The binder, a nanobody, covers a helical surface of its target, a DUF7768 domain-containing protein, where oily side chains lie alongside polar and charged ones.

Target: MKKVYICSPYRPTGQNPEAERKRNVEKAQTACRLAIDAGYLPLAPHLYFTQMLNDDELFERFLGMAYGSLWLDEADEMWVIGTELSDGMKQELEYARKKNIPVTMKKV

Starting nanobody, the first lead: QVQLQESGGGLVQAGGSLRLSCKASGIDDKSPFLTWYRQAPGKERELVALILGEDRLNTVDSVKGRFTISRDNVQNTVYLEMNNLKPEDTAVYYCNARGGGRYSFYWGQGTQVTVSS

Folding the sequences together gives this model.
């Protein structure tokens, strides 16, 4: 079964951070559902590690990002969700390019 | 078990460079995160940079592009390359390792960095 890394925003950038975070989580969940329906195993570190790590605490955010990159190493491909890339998404995309992980842009 | 020794601090003019080193003993794998923190007078200790293994790293925005963390697993040494230093970088710099599996943190004694204008 192919594994797909879900690259999508998590951190809010606007004036309503709680609602934006919730919308970002829902978008990532929708992308994971599309992957499941297509026969993939979705890898979504920002949905998983944020349940155990406080993303508002800088050390724990860096820790979660490091663990996420370990999951990205195991991916067969990456789906980039949406057209606006956060700084975290840009780092993940650059890493995927260096590792020759195929990248597909998706809208949800 | 884990012991950390920082070195490489000193007095430097603004715009200058320093390379800090942290020799770690008792670490033999890539599992512990090695971090640099700093503490300016009258302020709380703050995160500067973090590395896992040799290539999974992040730095805080205030030093991004100026500071680079790296690790030599053969010598069990982590480095902080500091370029374009500013007076606000003046602080005691500490390295830190997480070990022991119970949220135990190991700290070094710190190394003073002083950036004059």
């Amino acid at each position: 079964m192919k594994k797909v890394y879900i690259c999508s925003p998590y951190r809010p950038t606007g004036q309503n951070p709680e609602a934006e975070r919730k919308r970002n989580v829902e978008k990532a969940q929708t992308a994971c559902r599309l992957a499941i329906d297509a026969g993939y195993l979705p890898l979504a570190p920002h949905l998983y590690f944020t349940q155990m790590l406080n993303d508002d605490e800088l050390f724990e955010r860096f820790l979660g990002m490091a663990y996420g990159s370990l999951w990205l190493d195991e991916a067969d491909e990456m789906w980039v969700i949406g057209t606006e890339l956060s700084d975290g998404m840009k780092q993940e995309l650059e890493y995927a390019r260096k590792k020759n992980i195929p990248v597909t842009m998706k809208k949800v | 078990q884990v012991q950390l020794q920082e070195s490489g601090g000193g007095l430097v003019q603004a715009g200058g460079s320093l390379r800090l080193s942290c020799k770690a003993s008792g670490i033999d794998d890539k599992s512990p995160f090695l971090t640099w923190y700093r503490q300016a007078p009258g302020k709380e200790r703050e995160l500067v940079a973090l590395i896992l293994g040799e290539d999974r790293l992040n730095t805080v925005d205030s030093v991004k592009g100026r500071f680079t963390i790296s690790r030599d697993n053969v010598q069990n040494t982590v480095y902080l390359e500091m370029n374009n230093l500013k007076p606000e970088d003046t602080a005691v710099y500490y390295c830190n390792a997480r070990g022991g599996g119970r949220y135990s943190f190991y700290w070094g004694q710190g190394t003073q960095v002083t950036v004059s204008s």

All structures and outcomes here are computed, with each effect judged by comparing predicted interfaces, and none is measured. Numbering is sequential along each chain, without antibody conventions. Substituted residues are always the binder's, and the residues they touch are the target's. Each candidate is built from the current lead and compared with it.

## Candidate 1

Q: Suppose we change phenylalanine 33 to glutamine and threonine 59 to valine. Phe33, in CDR1, rests on target Leu63, Ala66 and Tyr67; Thr59 grazes Phe62. Is that an upgrade?

A: No, a predicted downgrade, with no reliable binding pose. Glutamine may be too polar for that oily patch.

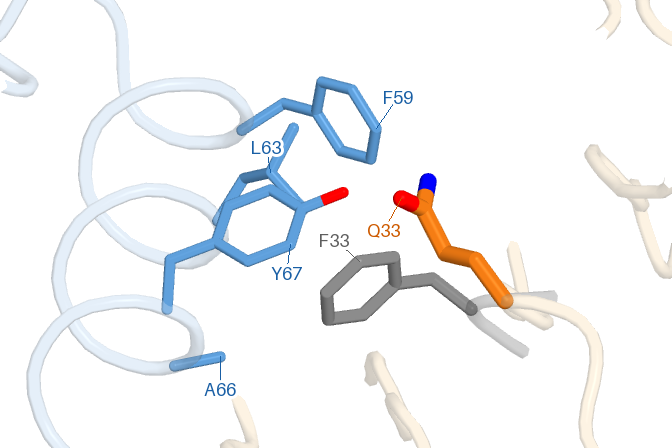
Phenylalanine 33 (old side chain, gray) to glutamine (new, orange), near target Leu63, Ala66 and Tyr67 (blue). Throughout, dashed lines are the polar contacts of just the one model drawn; the text follows the consensus of the predictions, so the two can differ.

## Candidate 2

Q: Asn58, in CDR2, touches target Phe62; Arg98, in CDR3, touches Phe59. How does affinity respond to asparagine 58 to aspartate plus arginine 98 to tyrosine?

A: Predicted affinity falls, and placement becomes uncertain. A negative charge against Phe62 could be costly.

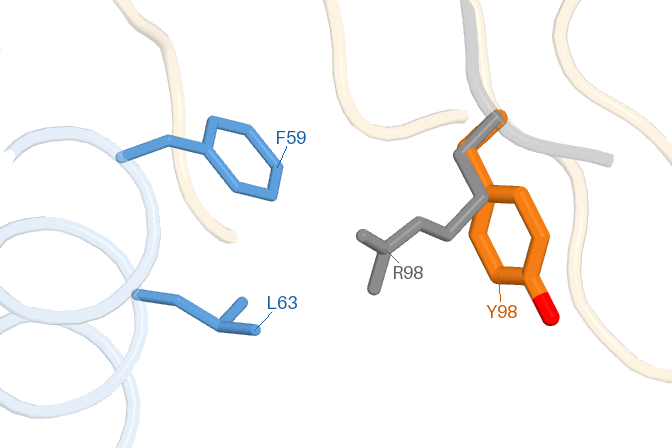
Arginine 98 to tyrosine, overlaid on the lead's pose, near target Phe59 and Leu63.

## Candidate 3

Q: Any benefit from leucine 50 to lysine, asparagine 58 to glycine and threonine 59 to valine? All three original residues meet target Phe62, Thr59 only lightly; Leu50 also meets Phe59.

A: None, a predicted liability without a dependable pose. Lysine may bury a charge between aromatic rings.

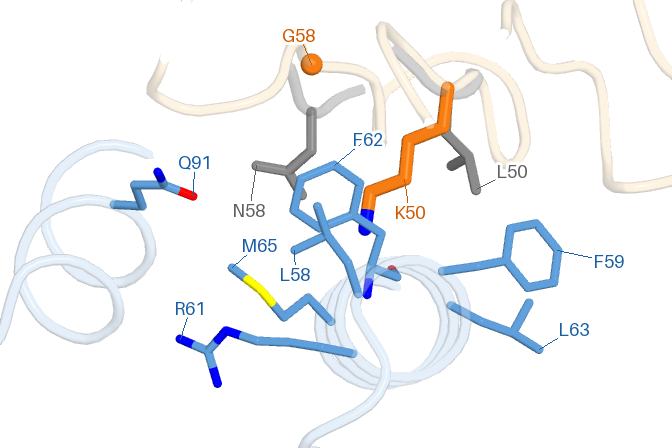
Leucine 50 to lysine and asparagine 58 to glycine, overlaid on the lead's pose, near target Phe59 and Phe62.

## Candidate 4

Q: Phe33 covers target Leu63, Ala66 and Tyr67; Leu50 covers Phe59 and Phe62. What do phenylalanine 33 to tyrosine and leucine 50 to glutamate do to binding?

A: Predicted strength decreases, and docking is uncertain. Position 50 may dislike either charge.

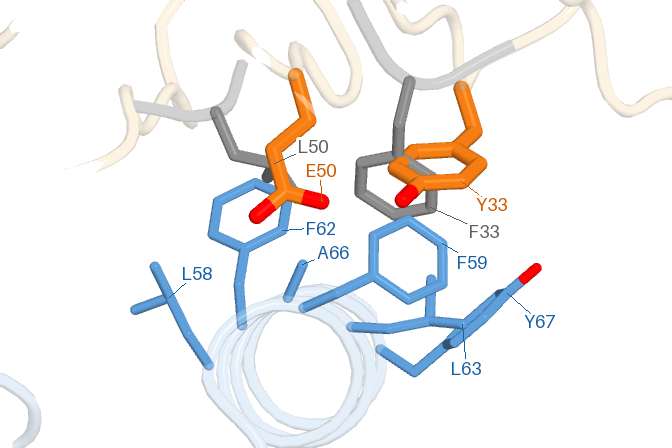
Phenylalanine 33 to tyrosine and leucine 50 to glutamate, near target Phe59, Phe62 and Leu63.

## Candidate 5

Q: Would phenylalanine 33 to glutamate, threonine 35 to isoleucine and leucine 52 to arginine be an upgrade? Phe33 holds its patch around target Leu63, Thr35 contacts Phe59, and Leu52 brushes Ala66 and Leu70.

A: No, a modelled downgrade with no trustworthy pose. Two new charges probably suit this greasy surface poorly.

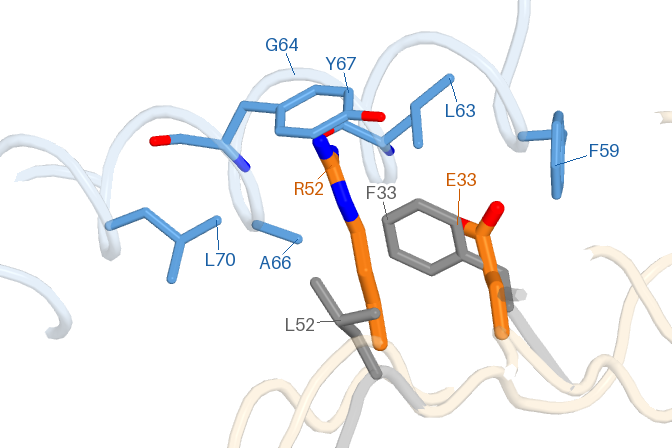
Phenylalanine 33 to glutamate and leucine 52 to arginine, overlaid on the lead's pose, near target Leu63, Ala66 and Leu70.

## Candidate 6

Q: Starting from those same contacts, how does affinity change with phenylalanine 33 to asparagine, threonine 35 to valine and leucine 52 to phenylalanine?

A: Predicted affinity falls, leaving the pose unresolved. Polarity at 33 is again a suspect.

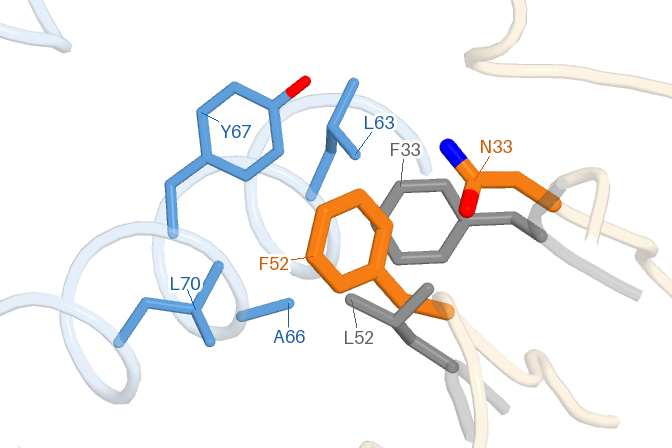
Phenylalanine 33 to asparagine and leucine 52 to phenylalanine, near target Leu63, Ala66 and Leu70.

## Candidate 7

Q: Arg56 forms a salt bridge with target Asp73, hydrogen-bonds to Ser69 and leans on Leu70; Asn58 touches Phe62. Any benefit from arginine 56 to lysine with asparagine 58 to aspartate?

A: None, a predicted liability with unreliable placement. Lysine keeps the charge but may miss arginine's bonding geometry; aspartate could also be responsible.

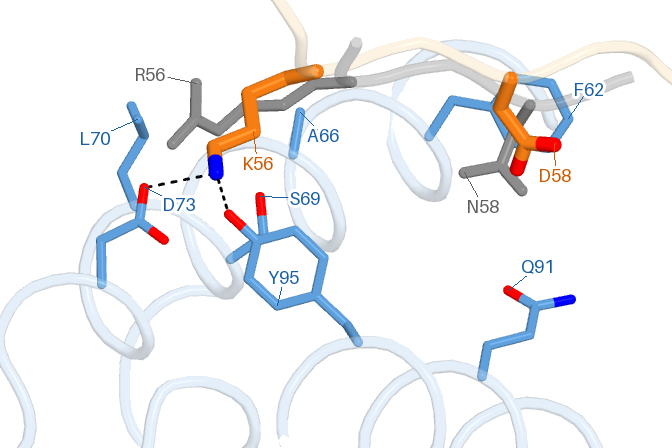
Arginine 56 to lysine and asparagine 58 to aspartate, near target Phe62, Ser69 and Asp73.

## Candidate 8

Q: Thr35 and Arg98 contact target Phe59, while Arg56 pairs with Asp73. How do threonine 35 to asparagine, arginine 56 to proline and arginine 98 to lysine affect binding?

A: Computed strength decreases, and no clear pose emerges. Proline cannot form the salt bridge and may distort CDR2.

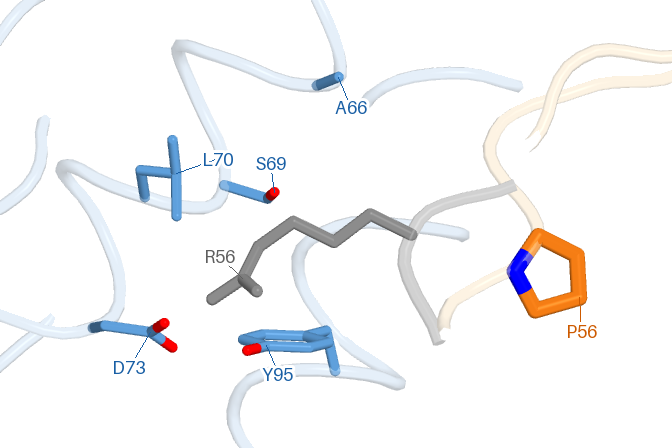
Arginine 56 to proline, overlaid on the lead's pose, near target Ser69 and Asp73.

## Candidate 9

Q: Suppose we swap asparagine 58 to serine and arginine 98 to valine, replacing residues on target Phe62 and Phe59, respectively. An upgrade?

A: No, a predicted downgrade with doubtful docking. Shorter side chains may leave both rings less covered.

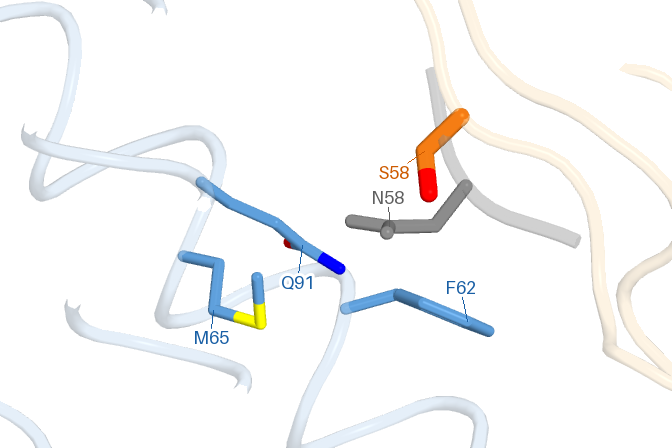
Asparagine 58 to serine, near target Phe62 and Met65.

## Candidate 10

Q: With Arg56 at target Asp73 and Asn58 on Phe62, what happens to affinity after arginine 56 to methionine and asparagine 58 to isoleucine?

A: Predicted affinity falls, without a settled pose. Leaving Asp73 unpartnered may be the cost.

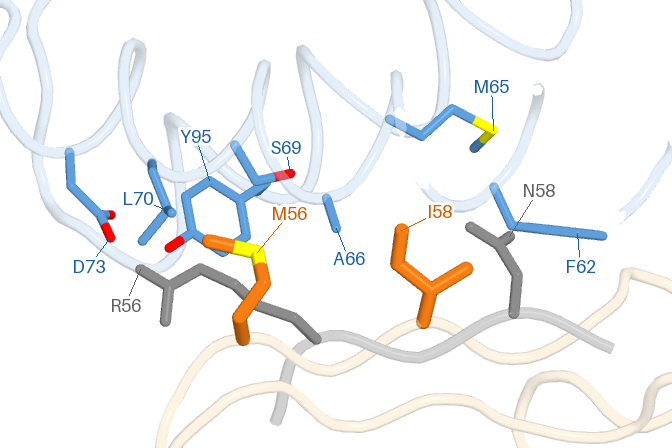
Arginine 56 to methionine and asparagine 58 to isoleucine, near target Phe62 and Asp73.

## Candidate 11

Q: Any benefit from phenylalanine 33 to asparagine, arginine 56 to serine and asparagine 58 to phenylalanine? The originals contact target Leu63, Asp73 and Phe62, respectively.

A: None, a modelled liability with uncertain placement. It probably sacrifices both oily packing and the charge pair.

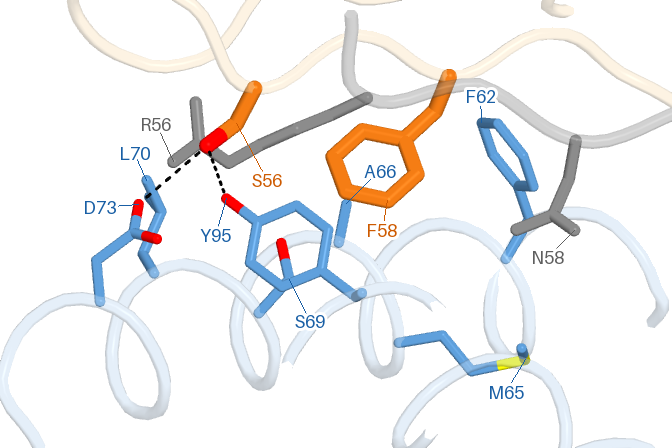
Arginine 56 to serine and asparagine 58 to phenylalanine, near target Phe62 and Asp73.

## Candidate 12

Q: Arg56 pairs with target Asp73, and Arg98 lies on Phe59. What is the impact of arginine 56 to valine plus arginine 98 to lysine?

A: Predicted binding weakens, with no convincing pose. Again, nothing obvious replaces Asp73's partner.

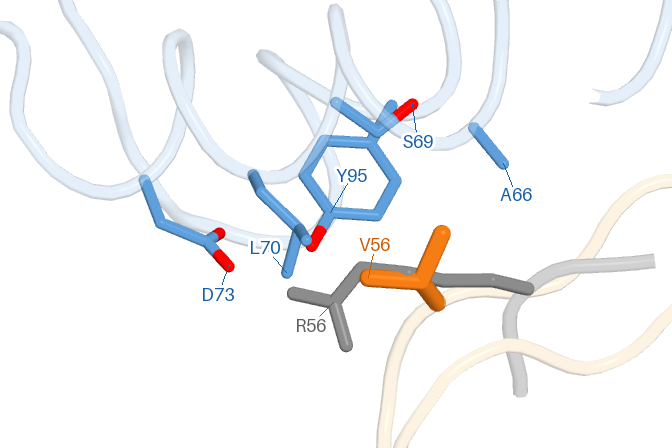
Arginine 56 to valine, near target Ser69, Leu70 and Asp73.

## Candidate 13

Q: Leu50 touches target Phe59 and Phe62; Arg98 touches Phe59. Would leucine 50 to serine with arginine 98 to phenylalanine be an upgrade?

A: Yes, a large predicted upgrade, and this becomes the current lead. Phe98 covers Phe59 and Leu63, while Ser50 keeps only Phe62. Binder Phe33 trades Tyr67 for Phe59 and Phe62, and binder Leu57's backbone hydrogen-bonds to Gln91. A ring replacing a charge, plus extra room at 50, plausibly allows closer packing, though neither substitution is tested alone.

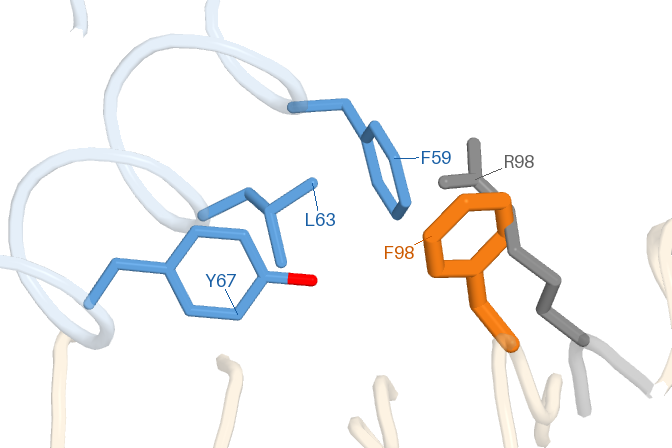
Arginine 98 to phenylalanine, near target Phe59, Leu63 and Tyr67.

## Candidate 14

Q: How does affinity change with phenylalanine 33 to isoleucine, glycine 53 to arginine and arginine 56 to leucine? Phe33 contacts target Phe59, Phe62, Leu63 and Ala66; Gly53 has no steady partner; Arg56 engages Ser69, Leu70, Asp73 and Tyr95.

A: Predicted affinity rises, and all three carry forward. The pose shifts, losing the Gln91 bond and some packing, but Ile33 keeps all four partners. Arg53 takes over the Asp73 salt bridge and Ser69 hydrogen bond and touches Tyr95, while Leu56 settles on Phe62, Met65 and Ala66. Position 56 can apparently turn oily once another arginine serves Asp73.

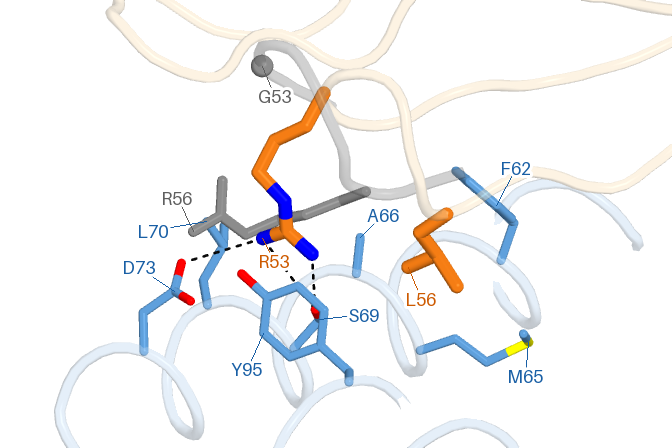
Glycine 53 to arginine and arginine 56 to leucine, near target Phe62, Met65 and Asp73.

## Candidate 15

Q: Leu57 skims target Phe62, and Phe98 covers Phe59 and Leu63. Any benefit from leucine 57 to glutamine with phenylalanine 98 to tryptophan?

A: None, a predicted liability. Both positions keep their contacts, and Trp98 adds a hydrogen bond to Tyr67. However, binder Leu52 leaves Phe62 and binder Asp55 leaves Tyr95, so the bulkier ring may nudge the fit.

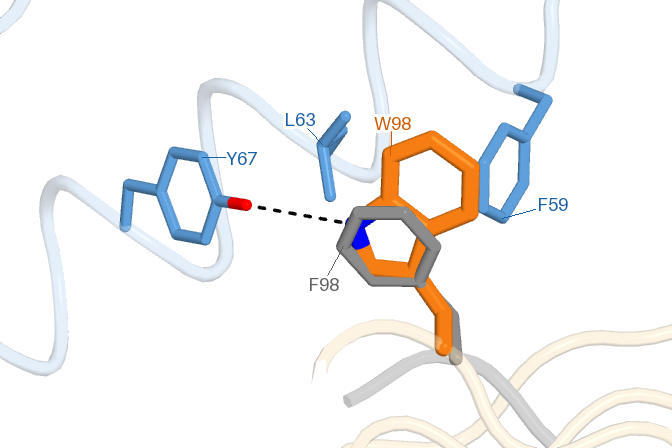
Phenylalanine 98 to tryptophan, near target Phe59, Leu63 and Tyr67.

## Candidate 16

Q: Leu52 contacts target Phe62, Ala66 and Leu70; Arg53 engages Ser69, Asp73 and Tyr95. How do leucine 52 to phenylalanine and arginine 53 to tyrosine affect binding?

A: Expected strength decreases. Phe52 keeps the same partners, but Tyr53 only grazes Asp73, and binder Asp55 loses Tyr95. The missing salt bridge is the likeliest cause.

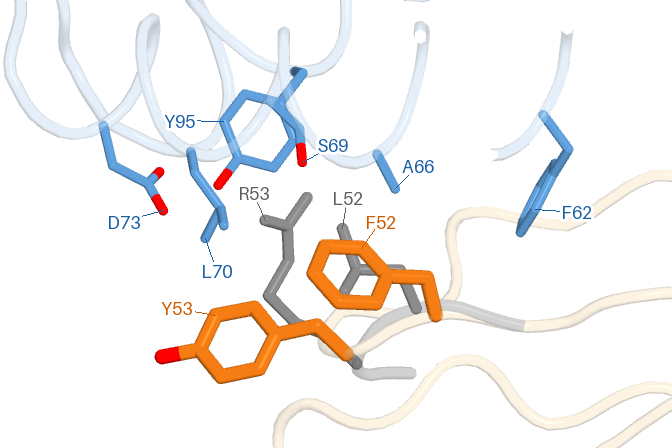
Leucine 52 to phenylalanine and arginine 53 to tyrosine, near target Leu70 and Asp73.

## Candidate 17

Q: Suppose we change aspartate 55 to valine and asparagine 58 to aspartate, where the originals touch target Tyr95 and Phe62, respectively. An upgrade?

A: No, a large predicted downgrade, with no credible pose. Every candidate carrying Asp58 has lost ground, suggesting charge is unwelcome against Phe62, although valine may contribute.

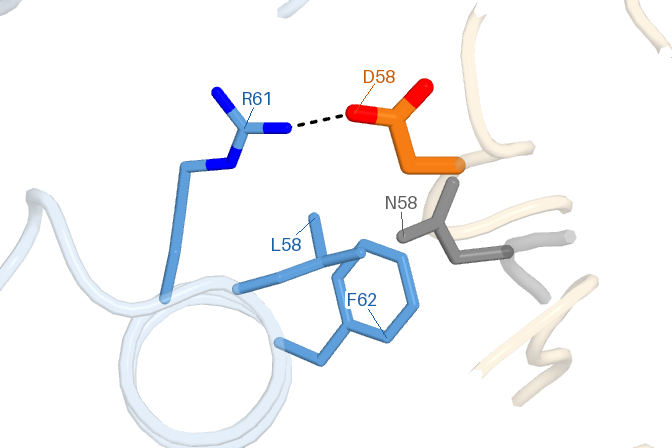
Asparagine 58 to aspartate, near target Leu58, Arg61 and Phe62.

## Candidate 18

Q: Leu52 sits on target Phe62, Ala66 and Leu70, and Asp55 on Tyr95. What happens to affinity with leucine 52 to phenylalanine and aspartate 55 to tryptophan?

A: Predicted affinity rises, making this the current lead. Phe52 retains those partners, while Trp55 spreads across Ser69, Gln91 and Tyr95. Binder Arg53 exchanges its Ser69 bond and Tyr95 packing for a hydrogen bond to Tyr95. Binder Leu57 regains Gln91, and binder Lys64 pairs with Asp87. Tryptophan's broad face plausibly helps, though Phe52 may share the credit.

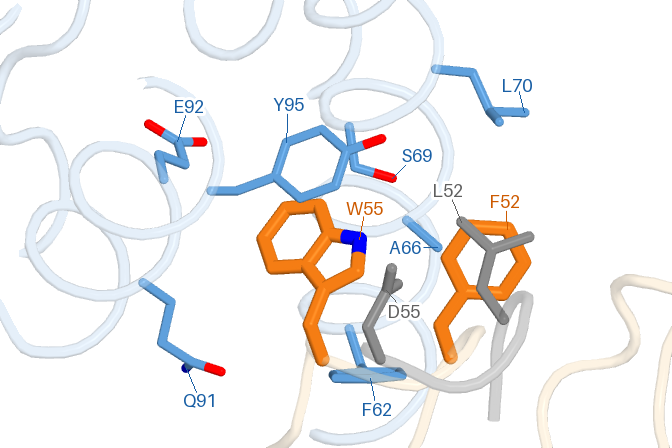
Leucine 52 to phenylalanine and aspartate 55 to tryptophan, near target Phe62, Gln91 and Tyr95.

## Candidate 19

Q: Thr35 just brushes target Phe59, and Leu57's backbone bonds to Gln91. Any benefit from threonine 35 to phenylalanine with leucine 57 to arginine?

A: No predicted benefit or harm, so the lead stays. Arg57 keeps the backbone bond. Phe35 gains Phe59 and Phe62, but binder Ile33, Leu47 and Phe105 all lose Phe59, so the new ring seems merely to displace existing packing.

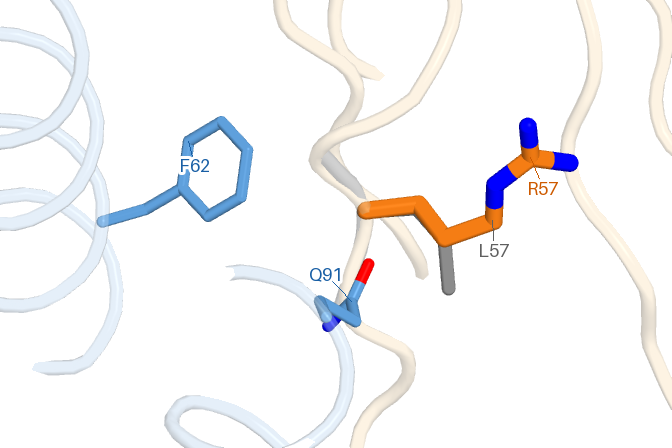
Leucine 57 to arginine, near target Phe62 and Gln91.

## What this target wants

Candidate 18 is best overall, with a confidently modelled interface and far better predicted binding than the start.

Final sequence: QVQLQESGGGLVQAGGSLRLSCKASGIDDKSPILTWYRQAPGKERELVASIFREWLLNTVDSVKGRFTISRDNVQNTVYLEMNNLKPEDTAVYYCNAFGGGRYSFYWGQGTQVTVSS

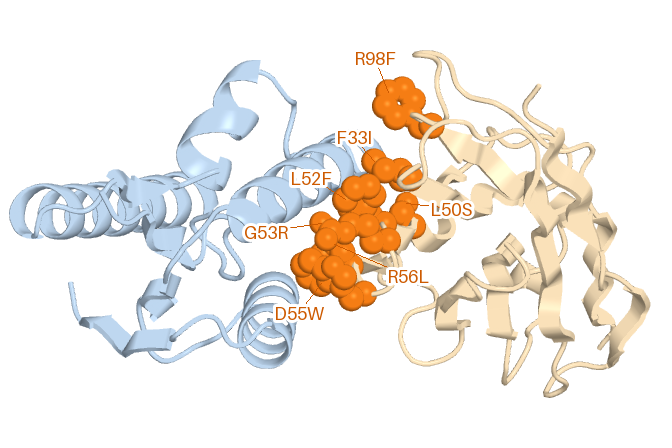
The final complex, target pale blue and binder pale orange, with changed side chains as orange spheres.

The predictions favor hydrophobic cover over target Phe59, Phe62, Leu63 and Ala66, supplied by binder Ile33, Leu47, Phe52, Leu56, Phe98 and Phe105, with small Ser50 and neutral Asn58 against Phe62. At the rim, they favor an arginine for target Asp73, here at 53, and a broad aromatic at 55 against Gln91 and Tyr95. Binder Leu57's backbone and Lys64 add polar links to Gln91 and Asp87.

They disfavor polar residues at 33, charges at 50 or 58, and leaving Asp73 unpaired, while extra bulk around Phe59 brings no predicted gain. Because substitutions always come in groups, each single-position preference remains an inference.